Substitutions in an antibody Fv against a bacterial DUF72 domain-containing protein

Target sequence: MLEDFLALIPDKMSCAFEFRSKSWFNKEILDLLRARGHSLCTADTDEKPAQEIISTAPWGYLRLRRSDYKEADLSQWLDRILAQNWERAFVFFKHEEEAKGPELARQFRELVDARAKSSN

Starting Fv: VH: EVQLVQSGAEVKKPGASVKVSCEASGYTFTSQVINWVRQATGQGPEWMGWMVAKNGKTGYAQKFQGRVTLTGDTSISTAYMELSSLRSEDTAVYYCARKRPIMGGELILLFGLWGRGTLVTVSS VL: DIVMTQSPSILSASVGDRVTITCRASQTVGDYLAWYQQKPAEAPKLLIYKADELLSGVPSRFSGSGSGTEFTLTISSLQPDDFGIYYCQQNFNPQKNFGQGTKVEIK

This is the structural model for those sequences.
Amino acid sequence: MLEDFLALIPDKMSCAFEFRSKSWFNKEILDLLRARGHSLCTADTDEKPAQEIISTAPWGYLRLRRSDYKEADLSQWLDRILAQNWERAFVFFKHEEEAKGPELARQFRELVDARAKSSN
Amino acid sequence: EVQLVQSGAEVKKPGASVKVSCEASGYTFTSQVINWVRQATGQGPEWMGWMVAKNGKTGYAQKFQGRVTLTGDTSISTAYMELSSLRSEDTAVYYCARKRPIMGGELILLFGLWGRGTLVTVSS
Amino acid sequence: DIVMTQSPSILSASVGDRVTITCRASQTVGDYLAWYQQKPAEAPKLLIYKADELLSGVPSRFSGSGSGTEFTLTISSLQPDDFGIYYCQQNFNPQKNFGQGTKVEIK
């Protein structure tokens, strides 16, 4: 039972949860995560593309693992992240193909840096 | 290059309302969450609330619930903070701010891009 | 609300001094603690996040330490540009409470 499992997690520990079935995405389950400040993982894959972020904590955890991200897609994901009321986010890219993961992470860092600029 | 340009100083009487504007430039307004923070002289900053520019969704600090209204107008890339039923203790500099993303091991989303502030003075 | 209490409220120091400012939280905030510097008539500027991580471009004489309820900002050798007011801020929950500030002034 999820509630029983959550009770075993130390109060000072915050975890990210990834569920394999949409049946876990109901109000009761989300409220259990919210009550303890646990994040719901946003997983974006070729098989199960993510269309939205469901926020359950003041922080985000994202696995961006599609094979075909363009710069515009990465920019859109950054926009979605920035639109959350979060203090931090962990963003992971697919790493199994040597050049793609590091290149996507580099492109994402460049997009973040561009958004960080200030005129004064 | 992103800037947050705020409206000018205002003087109000107790019981009145004030509406401070914050125009974003150099960045797509609809991808931002605009935060509002005030600071009375000699005191620390005080978070008031946030507004999602894209859809107008808001969250307010409990202290200001019922007196503050945060809105936006995407056609002119401008956010607004309206504070009603003003009292002398509402005299403060009001800032709009957005999170400055910082890429370390994780993405850090802290207040790093601030407007210059709008002084609101409430006096009888 | 998490009450953030700084000490001292005012600190008189000379150029070259080692300066230490403390921040105490009324309950644990983990390492979700930021430090800001504020100059007269300016918005606060972020210096340190995650208790001890220095923002890029901030001089290395600034350092942070602590976790839980007690945190310290240290300036190893005070420079003329460092006079101003310093604030801590908790980022553990949505209230994002700030400390009341510590003014560092010339003596």

The site comprised helical residues around Leu82 and Val112, the Arg88–Phe90 strand, and loops including Ser55–Pro58, Gln84–Glu87 and Ser118–Asn120. Binder residues are marked HC (heavy chain) or LC (light chain) and numbered sequentially along each chain; unmarked residues belong to the target. The parent is the best design at the time of each trial. All structures, and all gains, losses and ties in binding, were computed rather than measured.

1. HC I102R, L107I and L109Y were combined in CDR-H3. HC Ile102 had grazed Val112, while HC Leu107 had packed against Ala89 and Val112, and HC Leu109 against Trp86, Glu87 and Arg88. The leucines had also formed backbone hydrogen bonds with Ala89 and Glu87, respectively. The variant was predicted to be a poorer binder than the parent. Both bonds survived and the tyrosine added one to the Ile81 backbone, but HC Pro101 lost Val112. Altered loop packing may have outweighed the new bond, though no single substitution could be blamed.

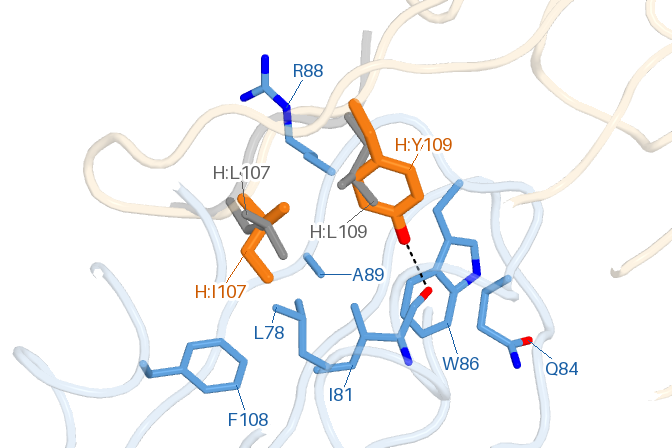
HC L109Y and L107I near Ile81, Trp86, Arg88 and Ala89, with old side chains gray, new ones orange and target residues blue. Dashes in these pictures mark polar contacts in a single prediction; the description keeps to bonds found in a majority of the models.

2. HC Q32E replaced a CDR-H1 glutamine that had no persistent target contact. With it, the Fv was expected to outbind the parent, and it was carried forward. The glutamate made no lasting contact either, but the pose shifted: HC Met103 reached Phe108, and hydrogen bonds joined HC Arg98 to Ser119 and LC Asn91 to Arg88. Any benefit was apparently indirect.

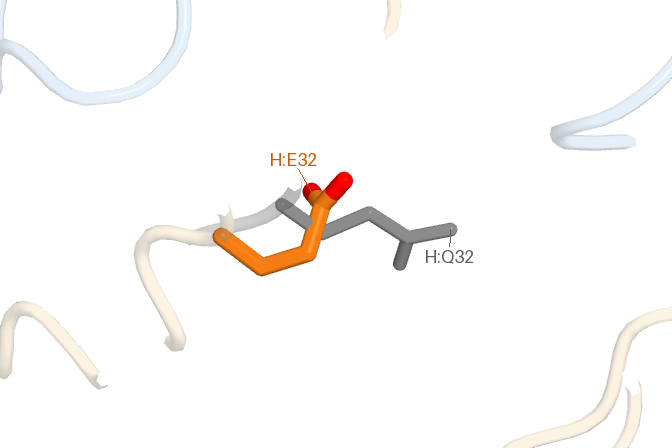
HC Q32E, with no target residue close enough to be drawn.

3. HC L107F enlarged the leucine lying against Ala89 and Val112. The prediction was that it greatly weakened binding. The ring kept the backbone bond and additionally touched Leu78, Ile81, Val91 and Phe108, while HC Met103 lost Phe108. A rigid aromatic group was probably too bulky for this hydrophobic recess, despite its wider reach.

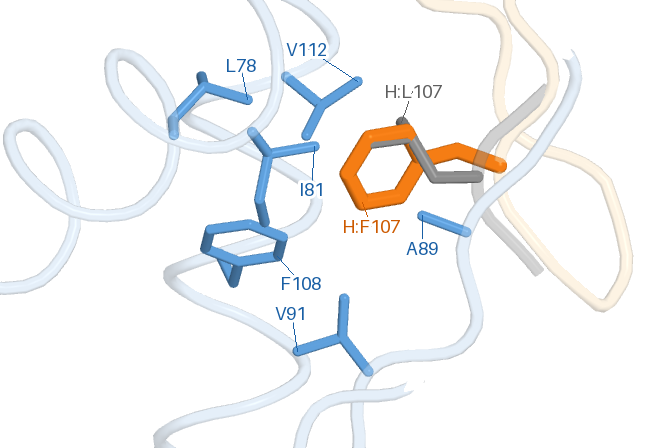
HC L107F among Leu78, Ile81, Ala89, Val91, Phe108 and Val112.

4. HC V33A was combined with LC F92Y and P94Y. HC Val33 had touched Ala83 and Asn85, LC Phe92 had bonded through its backbone to Arg88, and LC Pro94 had rested on Pro58. The modelled result was an improvement in binding, and all three were carried forward. HC Ala33 formed a backbone hydrogen bond with Leu82, and HC Glu32 now touched Leu82 and paired with Arg115, although it lay near the like-charged Asp79. LC Tyr92 kept the Arg88 bond. LC Tyr94 covered Ala57, Pro58 and Asn85 and bonded to the Ala57 backbone. The small alanine may have let CDR-H1 approach while the tyrosine widened the interface, but their contributions were not separated.

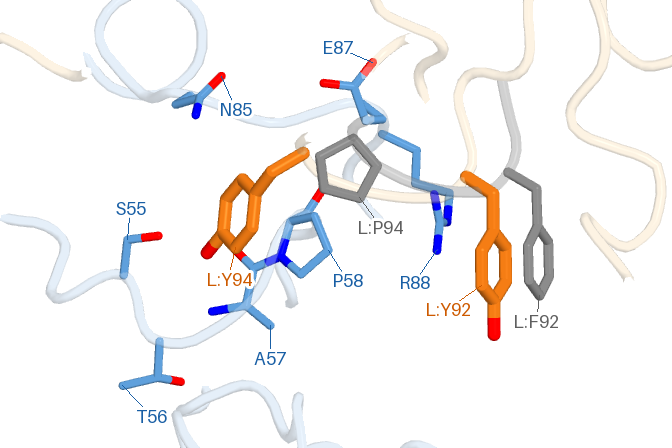
LC P94Y and F92Y near Ala57, Pro58, Asn85, Glu87 and Arg88.

5. HC R100K exchanged an arginine that lay against Ala116 and Ser119 and hydrogen-bonded to the serine. The variant was predicted to be on par with the parent, which was retained. Lysine still touched Ala116 and bonded instead to its backbone and to Asn120. This flexible-looking edge of the site seemed to accept either long, basic donor.

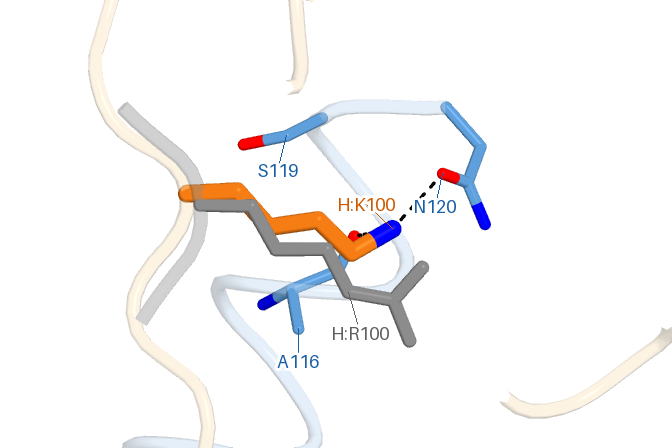
HC R100K beside Ala116, Ser119 and Asn120.

6. HC E106I and L109E were joined by LC N93L. HC Glu106 had rested on Phe90, HC Leu109 had covered Trp86 through Arg88, and LC Asn93 had only brushed Pro58 and Glu87. This Fv was expected to underperform the parent by a wide margin. HC Ile106 added contact with Arg88, and LC Leu93 remained peripheral. HC Glu109 kept its backbone bond but traded the leucine's packing for Leu82, and the HC Ala33 bond to Leu82 disappeared. A carboxylate in these largely nonpolar surroundings was a plausible, though unisolated, cause.

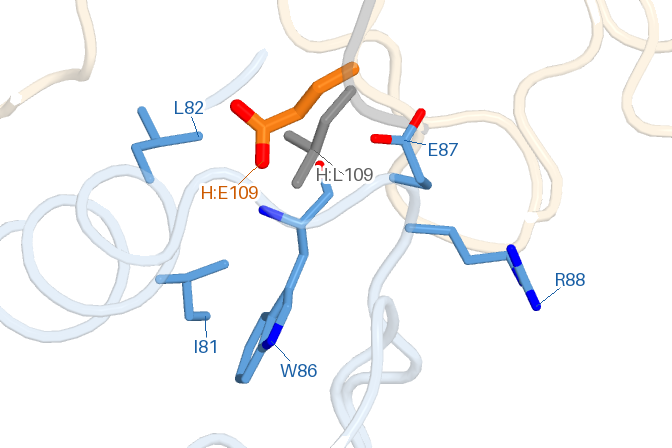
HC L109E near Ile81, Leu82, Trp86, Glu87 and Arg88.

7. HC S31N, L109R and G112Q were made together. HC Ser31 had touched Asp79, HC Leu109 had lain along Trp86 through Arg88, and HC Gly112 had skimmed Ser119 and Asn120. The calculations suggested greatly weakened binding. HC Asn31 moved to Ala83, HC Gln112 found no stable partner, and the HC Glu32 salt bridge to Arg115 was lost. HC Arg109 bonded to the Leu82 backbone but gave up the leucine's packing. Charge of either sign may therefore have suited this position poorly, although the accompanying substitutions could also have been responsible.

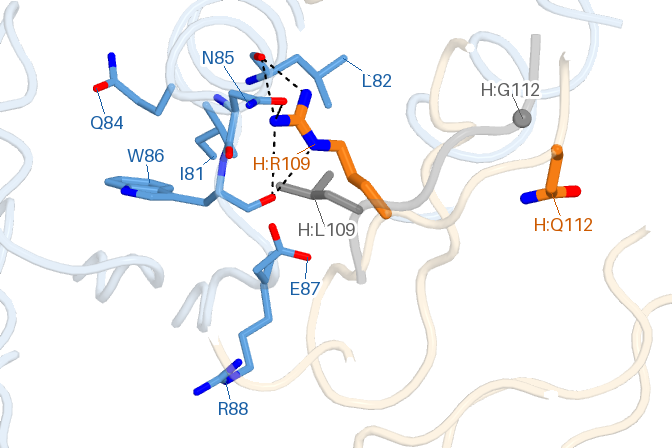
HC L109R and G112Q, with target residues including Leu82, Trp86, Glu87 and Arg88.

8. HC E32L and R100I and LC K96Y replaced three charged residues. HC Glu32 had engaged Leu82 and Arg115, HC Arg100 had met Ala116 and Ser119, and LC Lys96 had bonded to Asn85 and formed a salt bridge with Glu87. The predicted result was a loss of binding. HC Leu32 made no steady contact, HC Ile100 scarcely reached Ser119, and LC Tyr96 merely rested against Glu87. The backbone bonds to Leu82 and Ala57 also vanished. Stripping out several polar interactions at once probably accounted for the decline.

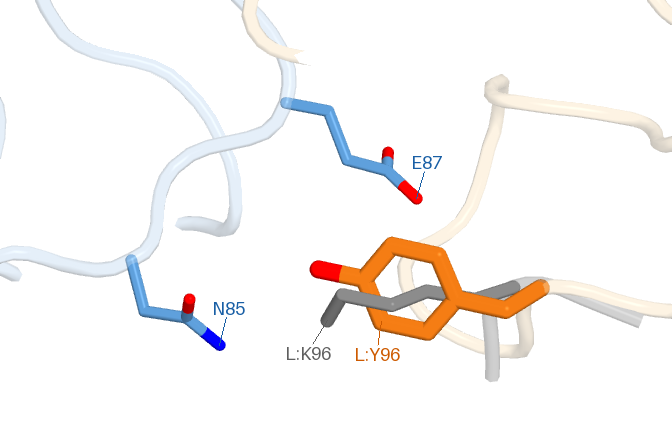
LC K96Y beside Asn85 and Glu87.

9. HC E32Q restored the original glutamine where glutamate touched Leu82 and sat between Arg115 and Asp79. The variant was computed to bind about as well as the parent, so the glutamate stayed. Glutamine kept the Leu82 contact and hydrogen-bonded to Asp79. That bond and relief from repulsion may have offset the lost salt bridge. The advantage seen in trial 2 thus appeared to depend on the surrounding residues.

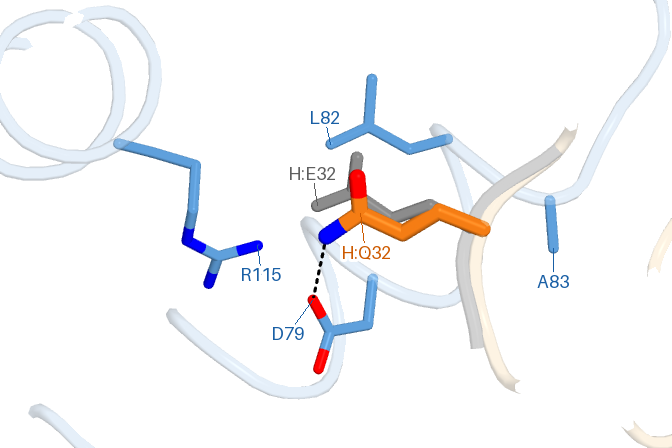
HC E32Q near Asp79, Leu82, Ala83 and Arg115.

10. HC P101W replaced a proline nestled against Leu82, Val112 and Arg115. With this substitution, the Fv was expected to fall far short of the parent. Tryptophan kept those contacts, reached Ala116 and Ser119, and bonded to the Val112 backbone, but HC Glu32 lost Arg115. The indole may have crowded its neighbours, and the loop may have missed proline's rigidity.

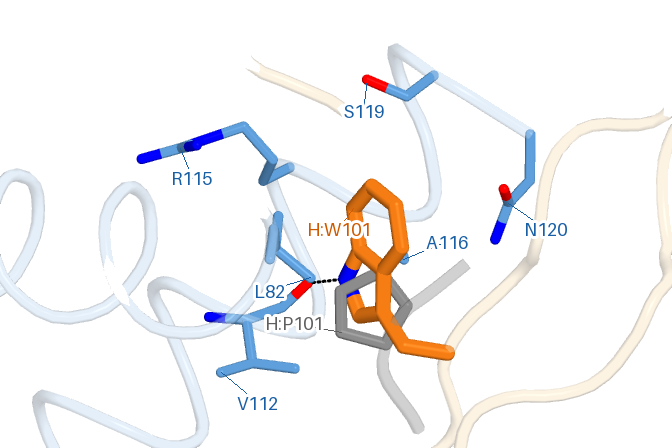
HC P101W near Leu82, Val112, Arg115, Ala116 and Ser119.

11. HC Y27H, R98S and L107I were tested together. HC Tyr27 had no regular target contact, HC Arg98 had bonded to Ser118 while lying near the like-charged Arg115, and HC Leu107 had touched Ile81, Ala89 and Val112. The prediction was that they weakened binding. Neither HC His27 nor HC Ser98 engaged the target, HC Ile107 exchanged Ala89 packing for Phe108, and HC Ala33 lost its Leu82 bond. The missing hydrogen bonds may have mattered more than the relieved repulsion. As in trial 1, the isoleucine's own effect remained unresolved.

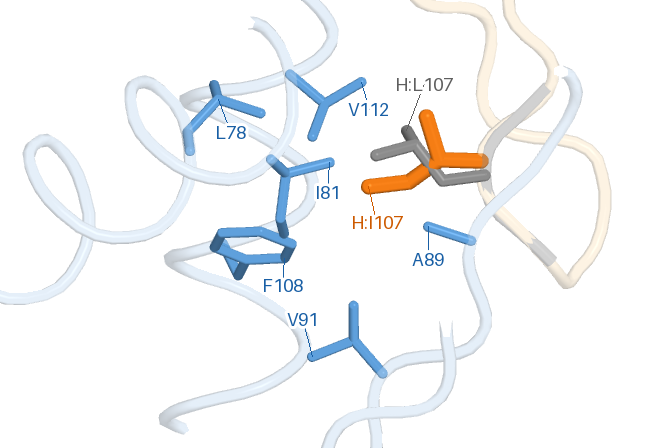
HC L107I among Leu78, Ile81, Ala89, Val91, Phe108 and Val112.

12. HC L107M altered only the leucine against Ile81, Ala89 and Val112. The modelled result was essentially no change in binding, and the parent was kept. Methionine preserved the backbone bond and gained Leu78 and Phe108 while releasing Val112. Its flexible chain presumably adapted to the recess more easily than phenylalanine had.

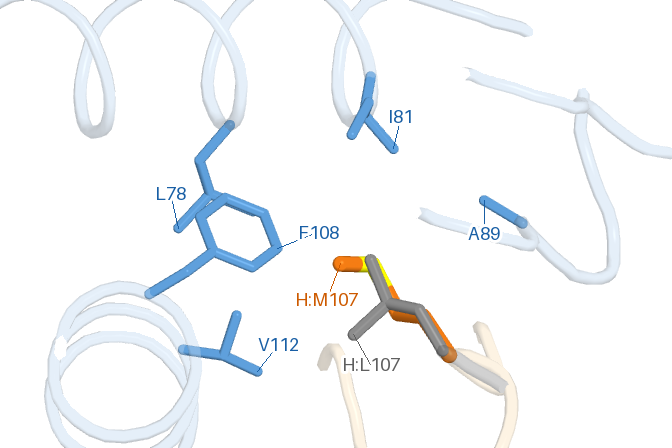
HC L107M near Leu78, Ile81, Ala89, Phe108 and Val112.

13. HC L107V shortened the same leucine, which packed on Ile81, Ala89 and Val112. The variant was predicted to match the parent and was not adopted. Valine packed only against Phe108 but kept the Ala89 backbone bond, suggesting that the recess did not need to be filled completely.

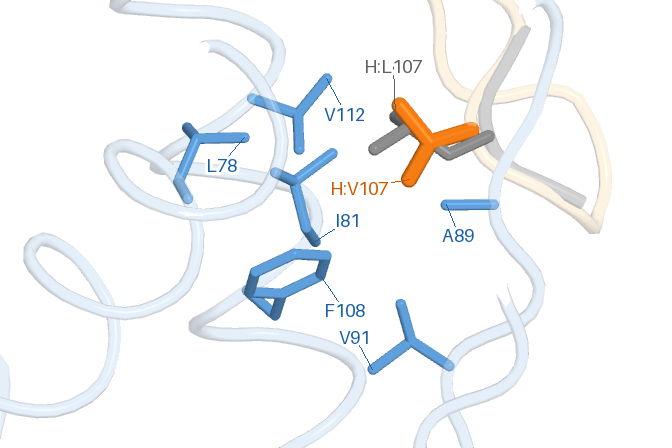
HC L107V among Leu78, Ile81, Ala89, Val91, Phe108 and Val112.

14. HC S31D and L113G were combined with LC Y32R. The original residues had touched Asp79, Ser119 and Arg88, respectively. This Fv was expected to track the parent closely, and the parent stood. HC Asp31 and LC Arg32 kept those contacts, each now facing a like charge, while HC Gly113 formed a backbone bond with Ser119. New bonds near the target's C-terminus, including one from HC Arg100 to Asn120, may have balanced the repulsion.

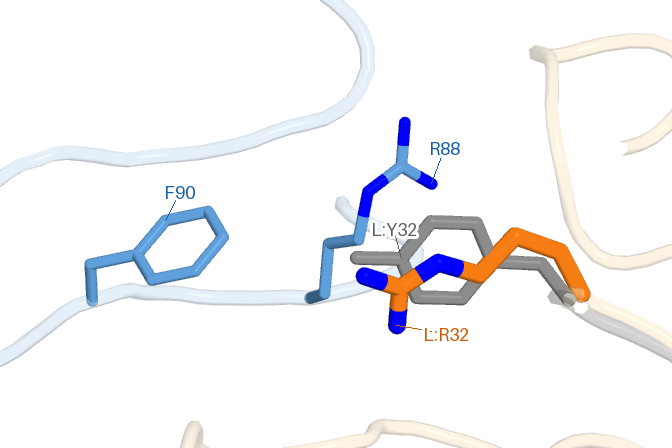
LC Y32R beside Arg88 and Phe90.

15. LC Y92H replaced a tyrosine that bonded to Arg88 through its backbone. The calculations suggested that binding was about unchanged, and tyrosine was retained. Histidine made the same bond, as phenylalanine had earlier, so the identity of the ring seemed to matter little.

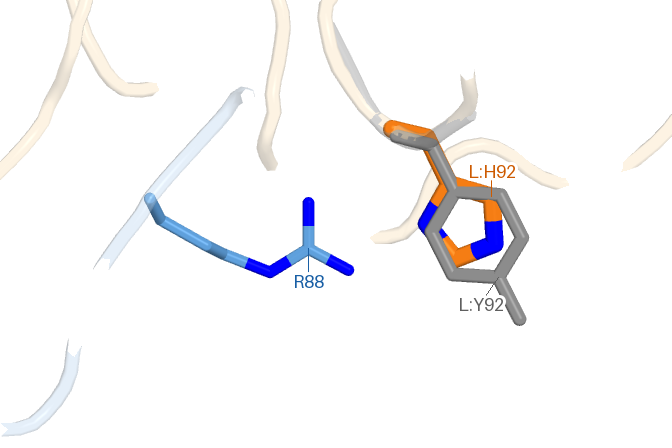
LC Y92H beside Arg88.

The best design overall came from trial 4 and carried HC Q32E and V33A with LC F92Y and P94Y. It was predicted to bind far better than the starting Fv, with a confidently modelled interface.

Final Fv: VH: EVQLVQSGAEVKKPGASVKVSCEASGYTFTSEAINWVRQATGQGPEWMGWMVAKNGKTGYAQKFQGRVTLTGDTSISTAYMELSSLRSEDTAVYYCARKRPIMGGELILLFGLWGRGTLVTVSS VL: DIVMTQSPSILSASVGDRVTITCRASQTVGDYLAWYQQKPAEAPKLLIYKADELLSGVPSRFSGSGSGTEFTLTISSLQPDDFGIYYCQQNYNYQKNFGQGTKVEIK

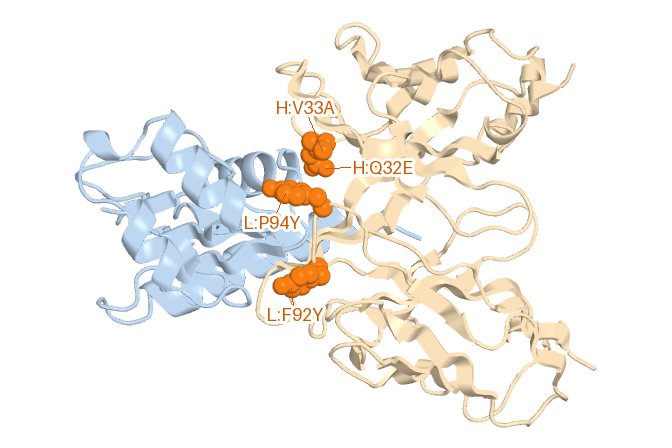
The final complex, with the target pale blue, the binder pale orange and side chains that differ from the start as orange spheres.

The predictions favored a CDR-H3 that paired its backbone with Glu87 and Ala89 and offered modest nonpolar side chains to the neighbouring helices. They favored proline over tryptophan at HC 101, and leucine, methionine or valine over phenylalanine at HC 107. Leucine was the safest choice at HC 109, where tyrosine, glutamate and arginine appeared only in combinations predicted to bind less well. Alanine at HC 33 and tyrosine at LC 94 were favored as part of one set.

Around this core, the models supported keeping polar partners: glutamate or glutamine at HC 32, arginine or lysine at HC 100 and, on evidence from combinations only, HC Arg98 near Ser118 and LC Lys96 opposite Glu87. They argued chiefly against large rings at HC 101 and 107, where extra contacts came with much weaker predicted binding, and more tentatively against charge at HC 109.